# Mutating a nanobody against a PIN family toxin

The target is a putative toxin-antitoxin system toxin component of the PIN family, from Sphaerochaeta.

Target sequence: MRRLFVVIDTNVLVSAMIKYDSNPGQVIEFAFKGEFIPVLNEQIVSEYKEVLARPKFKLTEELISFIIDGIVDKAVMIEAEEIKIDMPDPKDVVFYAVTMEAKKLTDTYLVTGNLKHFPSRSFIVTPKQLLEVLSLRR

Starting nanobody, numbered sequentially along the chain: EVQLQASGGGLVQAGGSLRLSCAASRSVSDFVLMGWYRQAPGKQRELVASIFKEGATIYPDSVKGRFAISRDNAENTVYLQMNSLKPEDTAVYYCNTLDSGQGEFWGQGTQVTVSS

The predicted pose of the binder on its target:
Amino acid sequence: MRRLFVVIDTNVLVSAMIKYDSNPGQVIEFAFKGEFIPVLNEQIVSEYKEVLARPKFKLTEELISFIIDGIVDKAVMIEAEEIKIDMPDPKDVVFYAVTMEAKKLTDTYLVTGNLKHFPSRSFIVTPKQLLEVLSLRR
Amino acid sequence: EVQLQASGGGLVQAGGSLRLSCAASRSVSDFVLMGWYRQAPGKQRELVASIFKEGATIYPDSVKGRFAISRDNAENTVYLQMNSLKPEDTAVYYCNTLDSGQGEFWGQGTQVTVSS
Repeated sequence: MRRLFVVIDTNVLVSAMIKYDSNPGQVIEFAFKGEFIPVLNEQIVSEYKEVLARPKFKLTEELISFIIDGIVDKAVMIEAEEIKIDMPDPKDVVFYAVTMEAKKLTDTYLVTGNLKHFPSRSFIVTPKQLLEVLSLRR
Repeated sequence: EVQLQASGGGLVQAGGSLRLSCAASRSVSDFVLMGWYRQAPGKQRELVASIFKEGATIYPDSVKGRFAISRDNAENTVYLQMNSLKPEDTAVYYCNTLDSGQGEFWGQGTQVTVSS
């Protein structure tokens, strides 16, 4: 069975780093274990680095790069054309756009801690919902 | 606050193996990540292995397939098994942890010397 593609919203990665024993943490764990294939582009990678570098997380640049490089090693890099869509946070458009491009190739989900920032779609899910999807495909 | 004690370094011939240990003053299951870094004279410190709380691991290409990180929750210890050692693996090796919201904590280093 072909593994799912998953676009990971930055807030899921952040939540995992704050409390790894959590649904976001399990999503990140599964990415590293190869339970799904993360989908990224350069803009998403850049946002991960920027957000994790905030002083309150007390992470070194070395550790941040190591974690992100580890995700990239498991990932497929997909660039998407700009999508004209009105979203509460314009920075979220890239996650939706990359998701839509990835869906042309195979089953793809966007996992986010904040569903209200995105259109209501069956493939845009919370960490808990993604984990349920993965358990059913076993 | 956590205290980390790294041990197991030494002198070994190229092609040989060593196992490093990092004993923690708290349960190793409490940390998001534990890891091993190394620093050779005149070089930048580099991360050579990390293990997440639930067991996922990360390695850079330079050691992938040769080094293996593991943890023993009962002994509060993280290990680095180093196989097929090369002279370029010579460095002081440090363990560290990432505690959620508190940042990284470091142990003292242990010297690994690989002779040709």

All structures and binding changes here are computer predictions, not measurements.

## Step 1: F52Y

The binder's F52, in CDR2, rests against target Y20 and F32. Carrying F52Y, the binder is probably far weaker than the parent sequence, the best design so far. No reliable pose emerges. Tyrosine adds only a hydroxyl, so this aromatic patch may lack room for a polar tip.

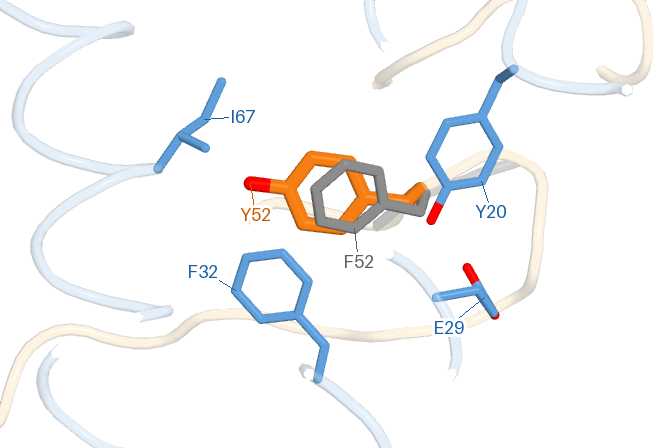
F52Y laid onto the parent's pose near target Y20 and F32, with the old side chain gray, the new one orange and target residues blue. Dashes in these pictures mark polar contacts in a single prediction; the text goes by what most predictions agree on, which may be fewer bonds.

## Step 2: A56K

In CDR2, A56 touches target F32 and K33, and its backbone hydrogen-bonds to target E29. With A56K, predicted binding is greatly diminished, and the model cannot place the binder with confidence. A long lysine may crowd the site and repel target K33.

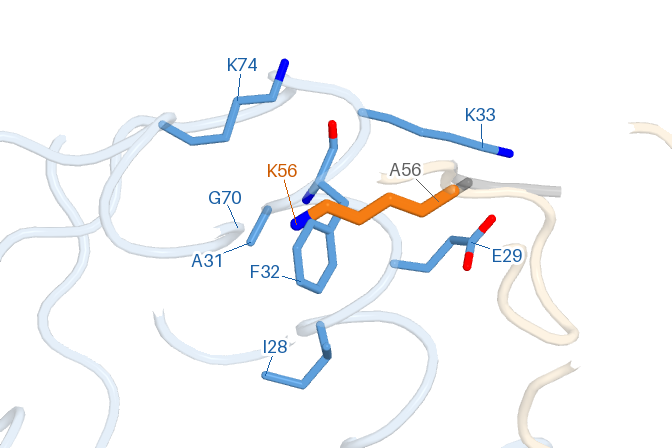
A56K laid onto the parent's pose near target E29, F32 and K33.

## Step 3: L98Q

L98, in CDR3, lies against target L59. Predicted affinity for the L98Q variant drops steeply, leaving no dependable pose. A polar amide is presumably a poor replacement in a contact between two leucines.

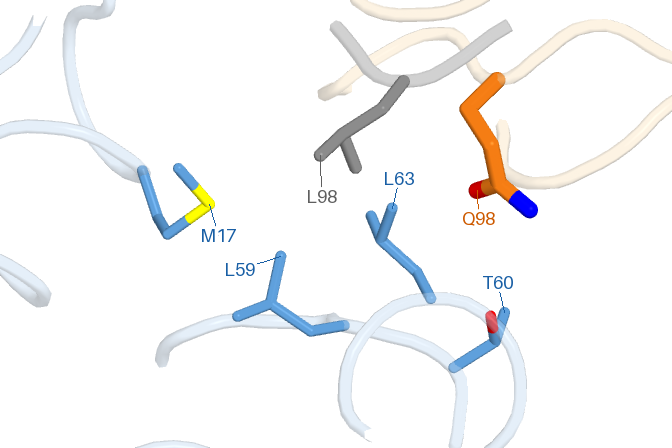
L98Q with target M17, L59 and L63.

## Step 4: E54P

E54, in CDR2, touches target Y20 and E29, makes a backbone hydrogen bond to target K33, and sits near the like charge of target D21. The E54P variant is likely a much looser binder than the parent, and its pose is uncertain. Proline removes the charge, but its rigid ring may distort the loop.

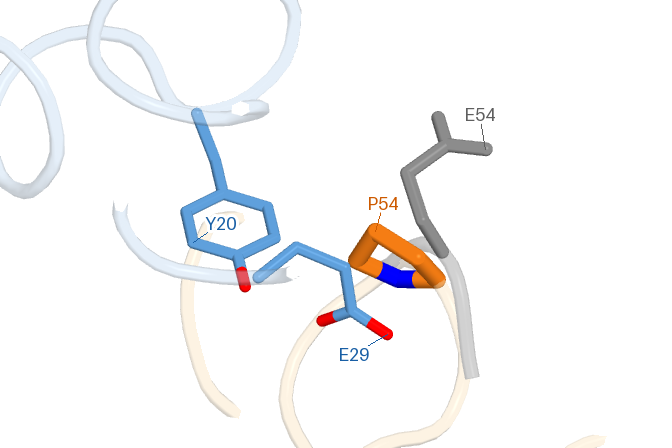
E54P with target Y20 and E29.

## Step 5: F52K

Lysine replaces the binder ring that meets target Y20 and F32. The predicted effect of F52K on binding is strongly detrimental, with no trustworthy pose. Losing an aromatic face and bringing charge into a nonpolar contact could both contribute.

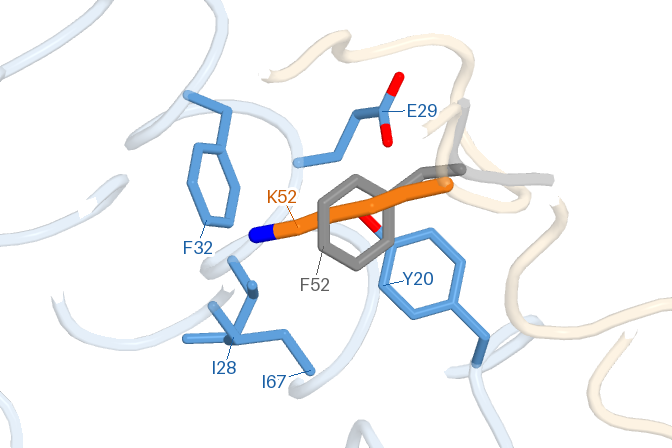
F52K laid onto the parent's pose near target Y20, E29 and F32.

## Step 6: L33F

In CDR1, L33 contacts target L63 and I67. In this model, L33F appears to leave the binder about as good at binding as before. The ring keeps target L63 and exchanges I67 for F66, while binder V32, F52 and P60 each lose a contact and E54 gains a backbone hydrogen bond. The changes seem to cancel, and the parent sequence is still the starting design.

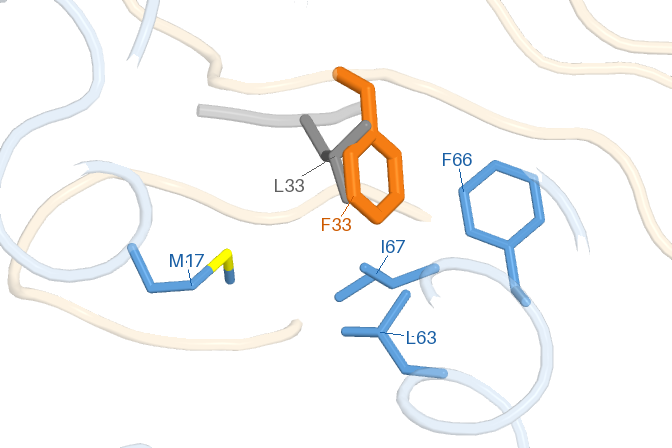
L33F with target L63, F66 and I67.

## Step 7: K53S+E54R

In CDR2, K53 leans on target Y20, while E54 lies close to the acidic target residues D21 and E29. Carrying K53S+E54R, the binder is probably stronger than the parent.

R54 forms a salt bridge with target D21, lies along Q26 and E29, and makes backbone hydrogen bonds to E29 and K33. S53 only grazes the target. Turning repulsion into attraction is a plausible explanation, but neither mutation is tested alone. Both enter the parent sequence.

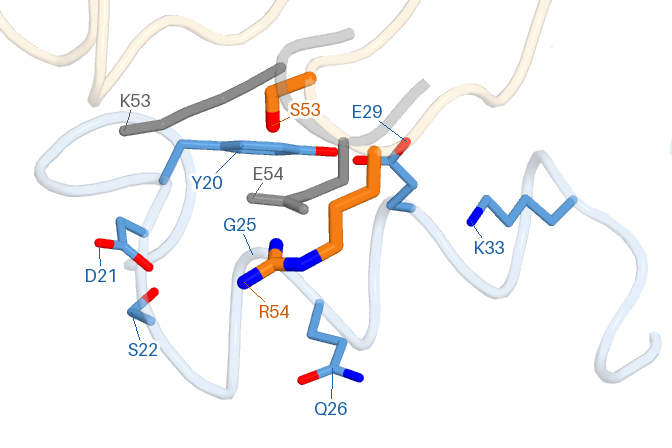
K53S+E54R with target Y20, D21, Q26 and E29.

## Step 8: S50K

The small S50 of CDR2 sits against target F66. With S50K, modelled binding is sharply diminished, and no convincing pose is found. There is probably too little space beside that ring for a long, charged side chain.

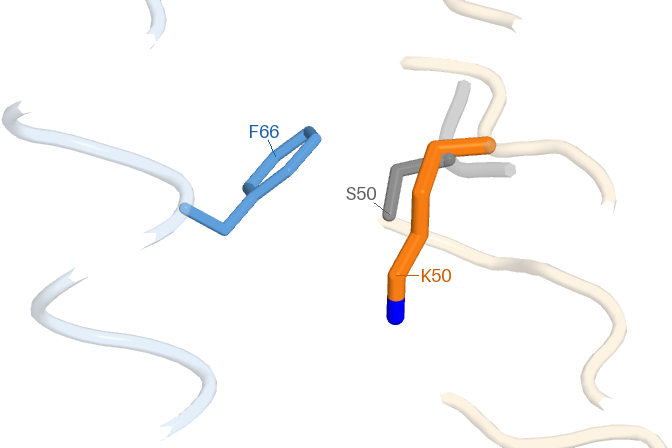
S50K with target F66.

## Step 9: G55D+E104D

G55, in CDR2, makes a backbone hydrogen bond to target E29. E104, in CDR3, hydrogen-bonds to target T60 and touches L63. Predicted affinity for G55D+E104D falls a long way, and the binder has no settled placement. Its D55 may repel target E29, or its shorter D104 may fall short of target T60; the two cannot be separated.

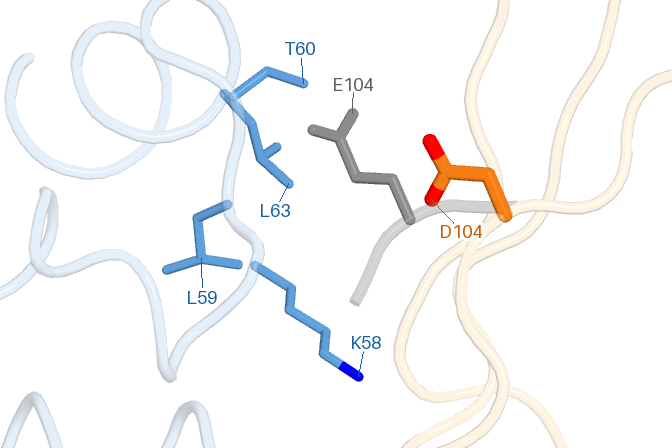
E104D with target L59, T60 and L63.

## Step 10: F52P

Binder F52 now contacts target E29 as well as Y20 and F32. The F52P variant likely binds far more loosely than the parent, with no reliable pose. Proline removes the aromatic ring and constrains the backbone. Together with the tyrosine and lysine results, this suggests a close fit for phenylalanine.

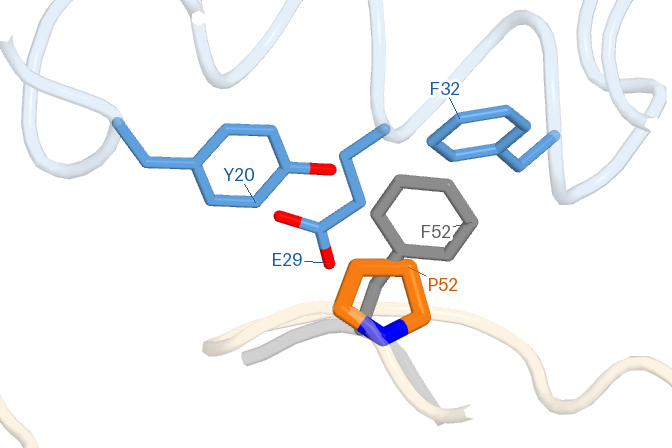
F52P with target Y20, E29 and F32.

## Step 11: V32I

In the current parent, V32 of CDR1 touches only target Y20. The predicted effect of V32I on binding is favorable. Isoleucine keeps that contact and also reaches target M17, so its extra carbon probably fills a nonpolar gap. Binder E104 loses its hydrogen bonds to target T60, apparently an affordable cost. V32I is carried forward.

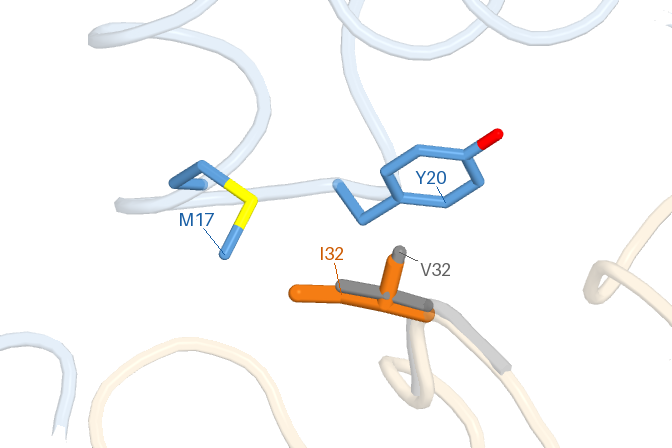
V32I with target M17 and Y20.

## Step 12: F52K+I58Y

Both CDR2 residues meet target F32, with F52 also touching target Y20 and E29, and I58 touching target F66. In this model, F52K+I58Y appears to leave the binder much worse at binding, with no credible pose. F52K alone was already damaging in an earlier parent, so we learn little about tyrosine at position 58.

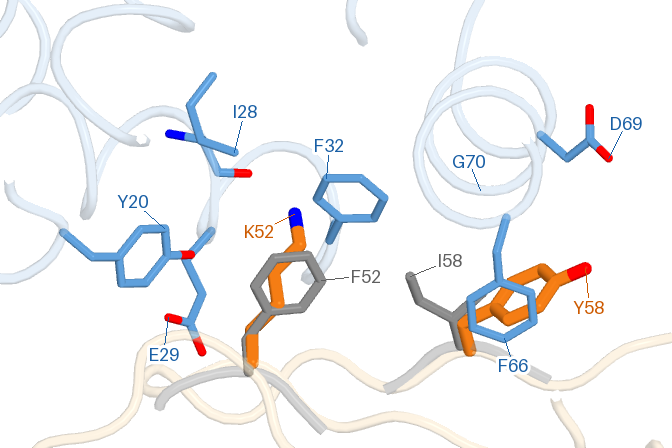
F52K+I58Y laid onto the parent's pose near target Y20, F32 and F66.

## Step 13: S100D

S100, in CDR3, touches target K19 and hydrogen-bonds to the backbone of target Y20. Carrying S100D, the binder is probably much weaker than the parent. Aspartate only brushes target I18, K19 and Y20, and binder D30 loses its hydrogen bonds to the target backbone. Serine's hydroxyl can donate a hydrogen bond and a carboxylate cannot, which may explain the loss.

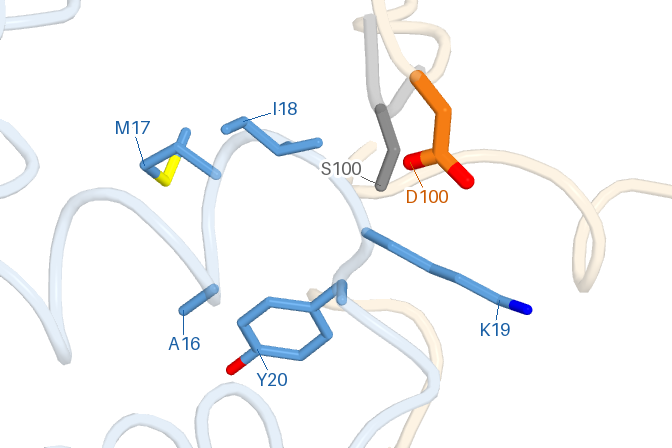
S100D with target I18, K19 and Y20.

## Step 14: G101L

G101, in CDR3, makes only glancing contact with target M17 and I18. With G101L, predicted binding is enhanced. Leucine settles against target I18, K56 and F57, and its backbone hydrogen-bonds to target K58. It probably covers nonpolar surface that glycine left exposed. G101L joins the parent sequence.

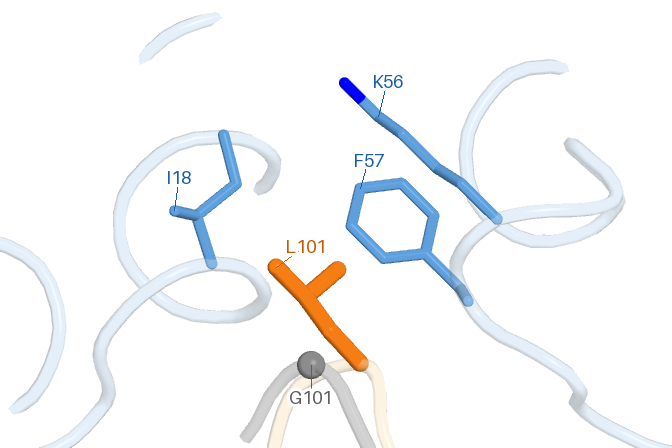
G101L with target I18, K56 and F57.

## Step 15: D99I

D99, in CDR3, has no lasting contact with the target. Predicted affinity for the D99I variant goes up. Isoleucine makes no lasting contact either, so direct contacts do not explain the gain.

Elsewhere, binder R54 gains a hydrogen bond to target Q26, K64 a salt bridge to target D73, and L98 a contact with target L63, while binder F52 and L101 each lose an interaction. A shift in the loop may be responsible. D99I is kept.

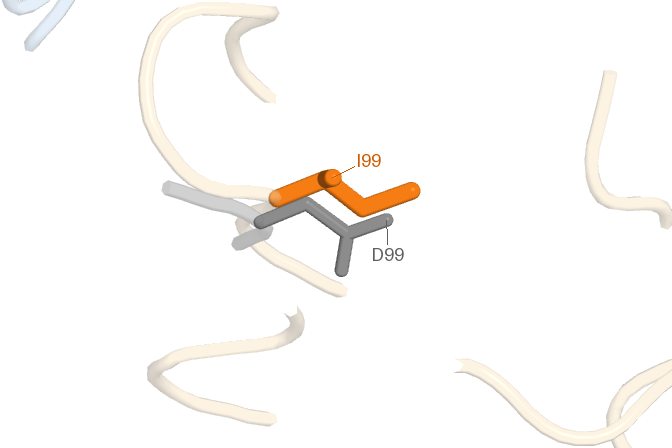
D99I, with no target residue close enough to be drawn.

## Step 16: Y59K

Y59, in CDR2, lightly brushes target F66. The Y59K variant is likely a looser binder than the parent. Lysine makes the same faint contact, but the salt bridge from binder K64 to target D73 disappears. Tyrosine may help position this stretch of the binder.

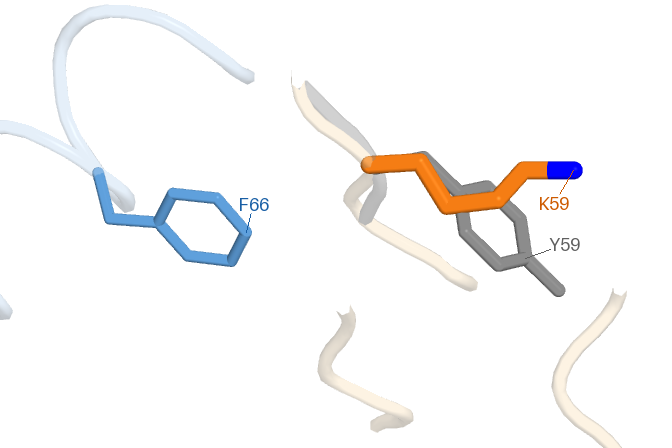
Y59K with target F66.

## Step 17: I58E+L98M

Binder I58 contacts target F32 and F66, and binder L98 contacts target L59 and L63. The predicted effect of I58E+L98M is strongly detrimental. M98 keeps both leucine contacts, whereas E58 gives up target F32 and forms a salt bridge with target K74. Charge beside the aromatic rings is the likelier problem, though neither mutation is isolated.

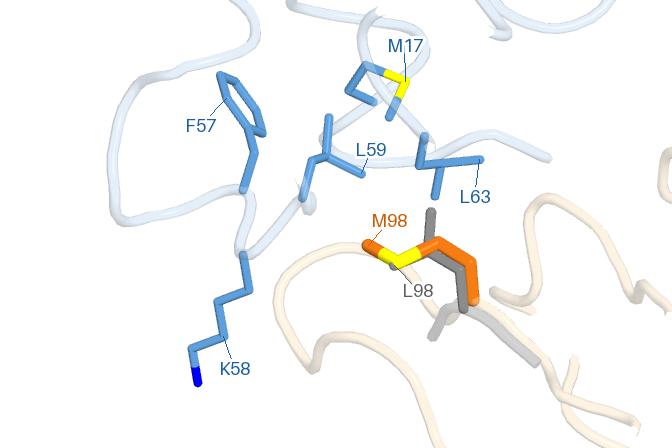
L98M with target F57, L59 and L63.

## What this target wants

The best design is V32I+K53S+E54R+D99I+G101L. It is predicted to bind far better than the starting nanobody, with a confidently modelled interface.

Final sequence: EVQLQASGGGLVQAGGSLRLSCAASRSVSDFILMGWYRQAPGKQRELVASIFSRGATIYPDSVKGRFAISRDNAENTVYLQMNSLKPEDTAVYYCNTLISLQGEFWGQGTQVTVSS

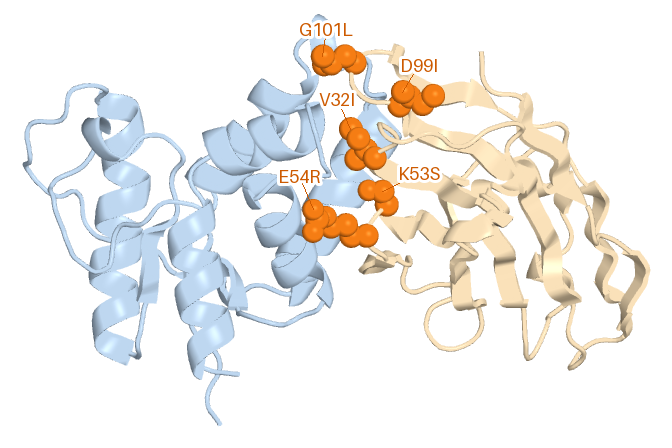
The final complex, with the target pale blue, the binder pale orange and side chains that differ from the start as orange spheres.

The predictions favor nonpolar side chains across much of the interface. Binder F52 and I58 cover the target's aromatic Y20, F32 and F66. Binder I32 meets target M17 and Y20, L98 meets target L59 and L63, and L101 meets target I18 and F57. Binder position 33 tolerates leucine or phenylalanine.

At polar sites, the predictions favor binder R54, tested together with S53, beside target D21, Q26 and E29, and serine at binder position 100 against the target backbone. Binder K64 pairs with target D73. Away from close contact, the model prefers I99 and Y59 in the binder.

The binder changes to avoid, by these predictions, are tyrosine, lysine or proline at 52, lysine at the small positions 50 and 56, proline at 54, glutamine at 98 and aspartate at 100. Acidic residues at 55 and 58 are also suspect, although each is seen only alongside another mutation.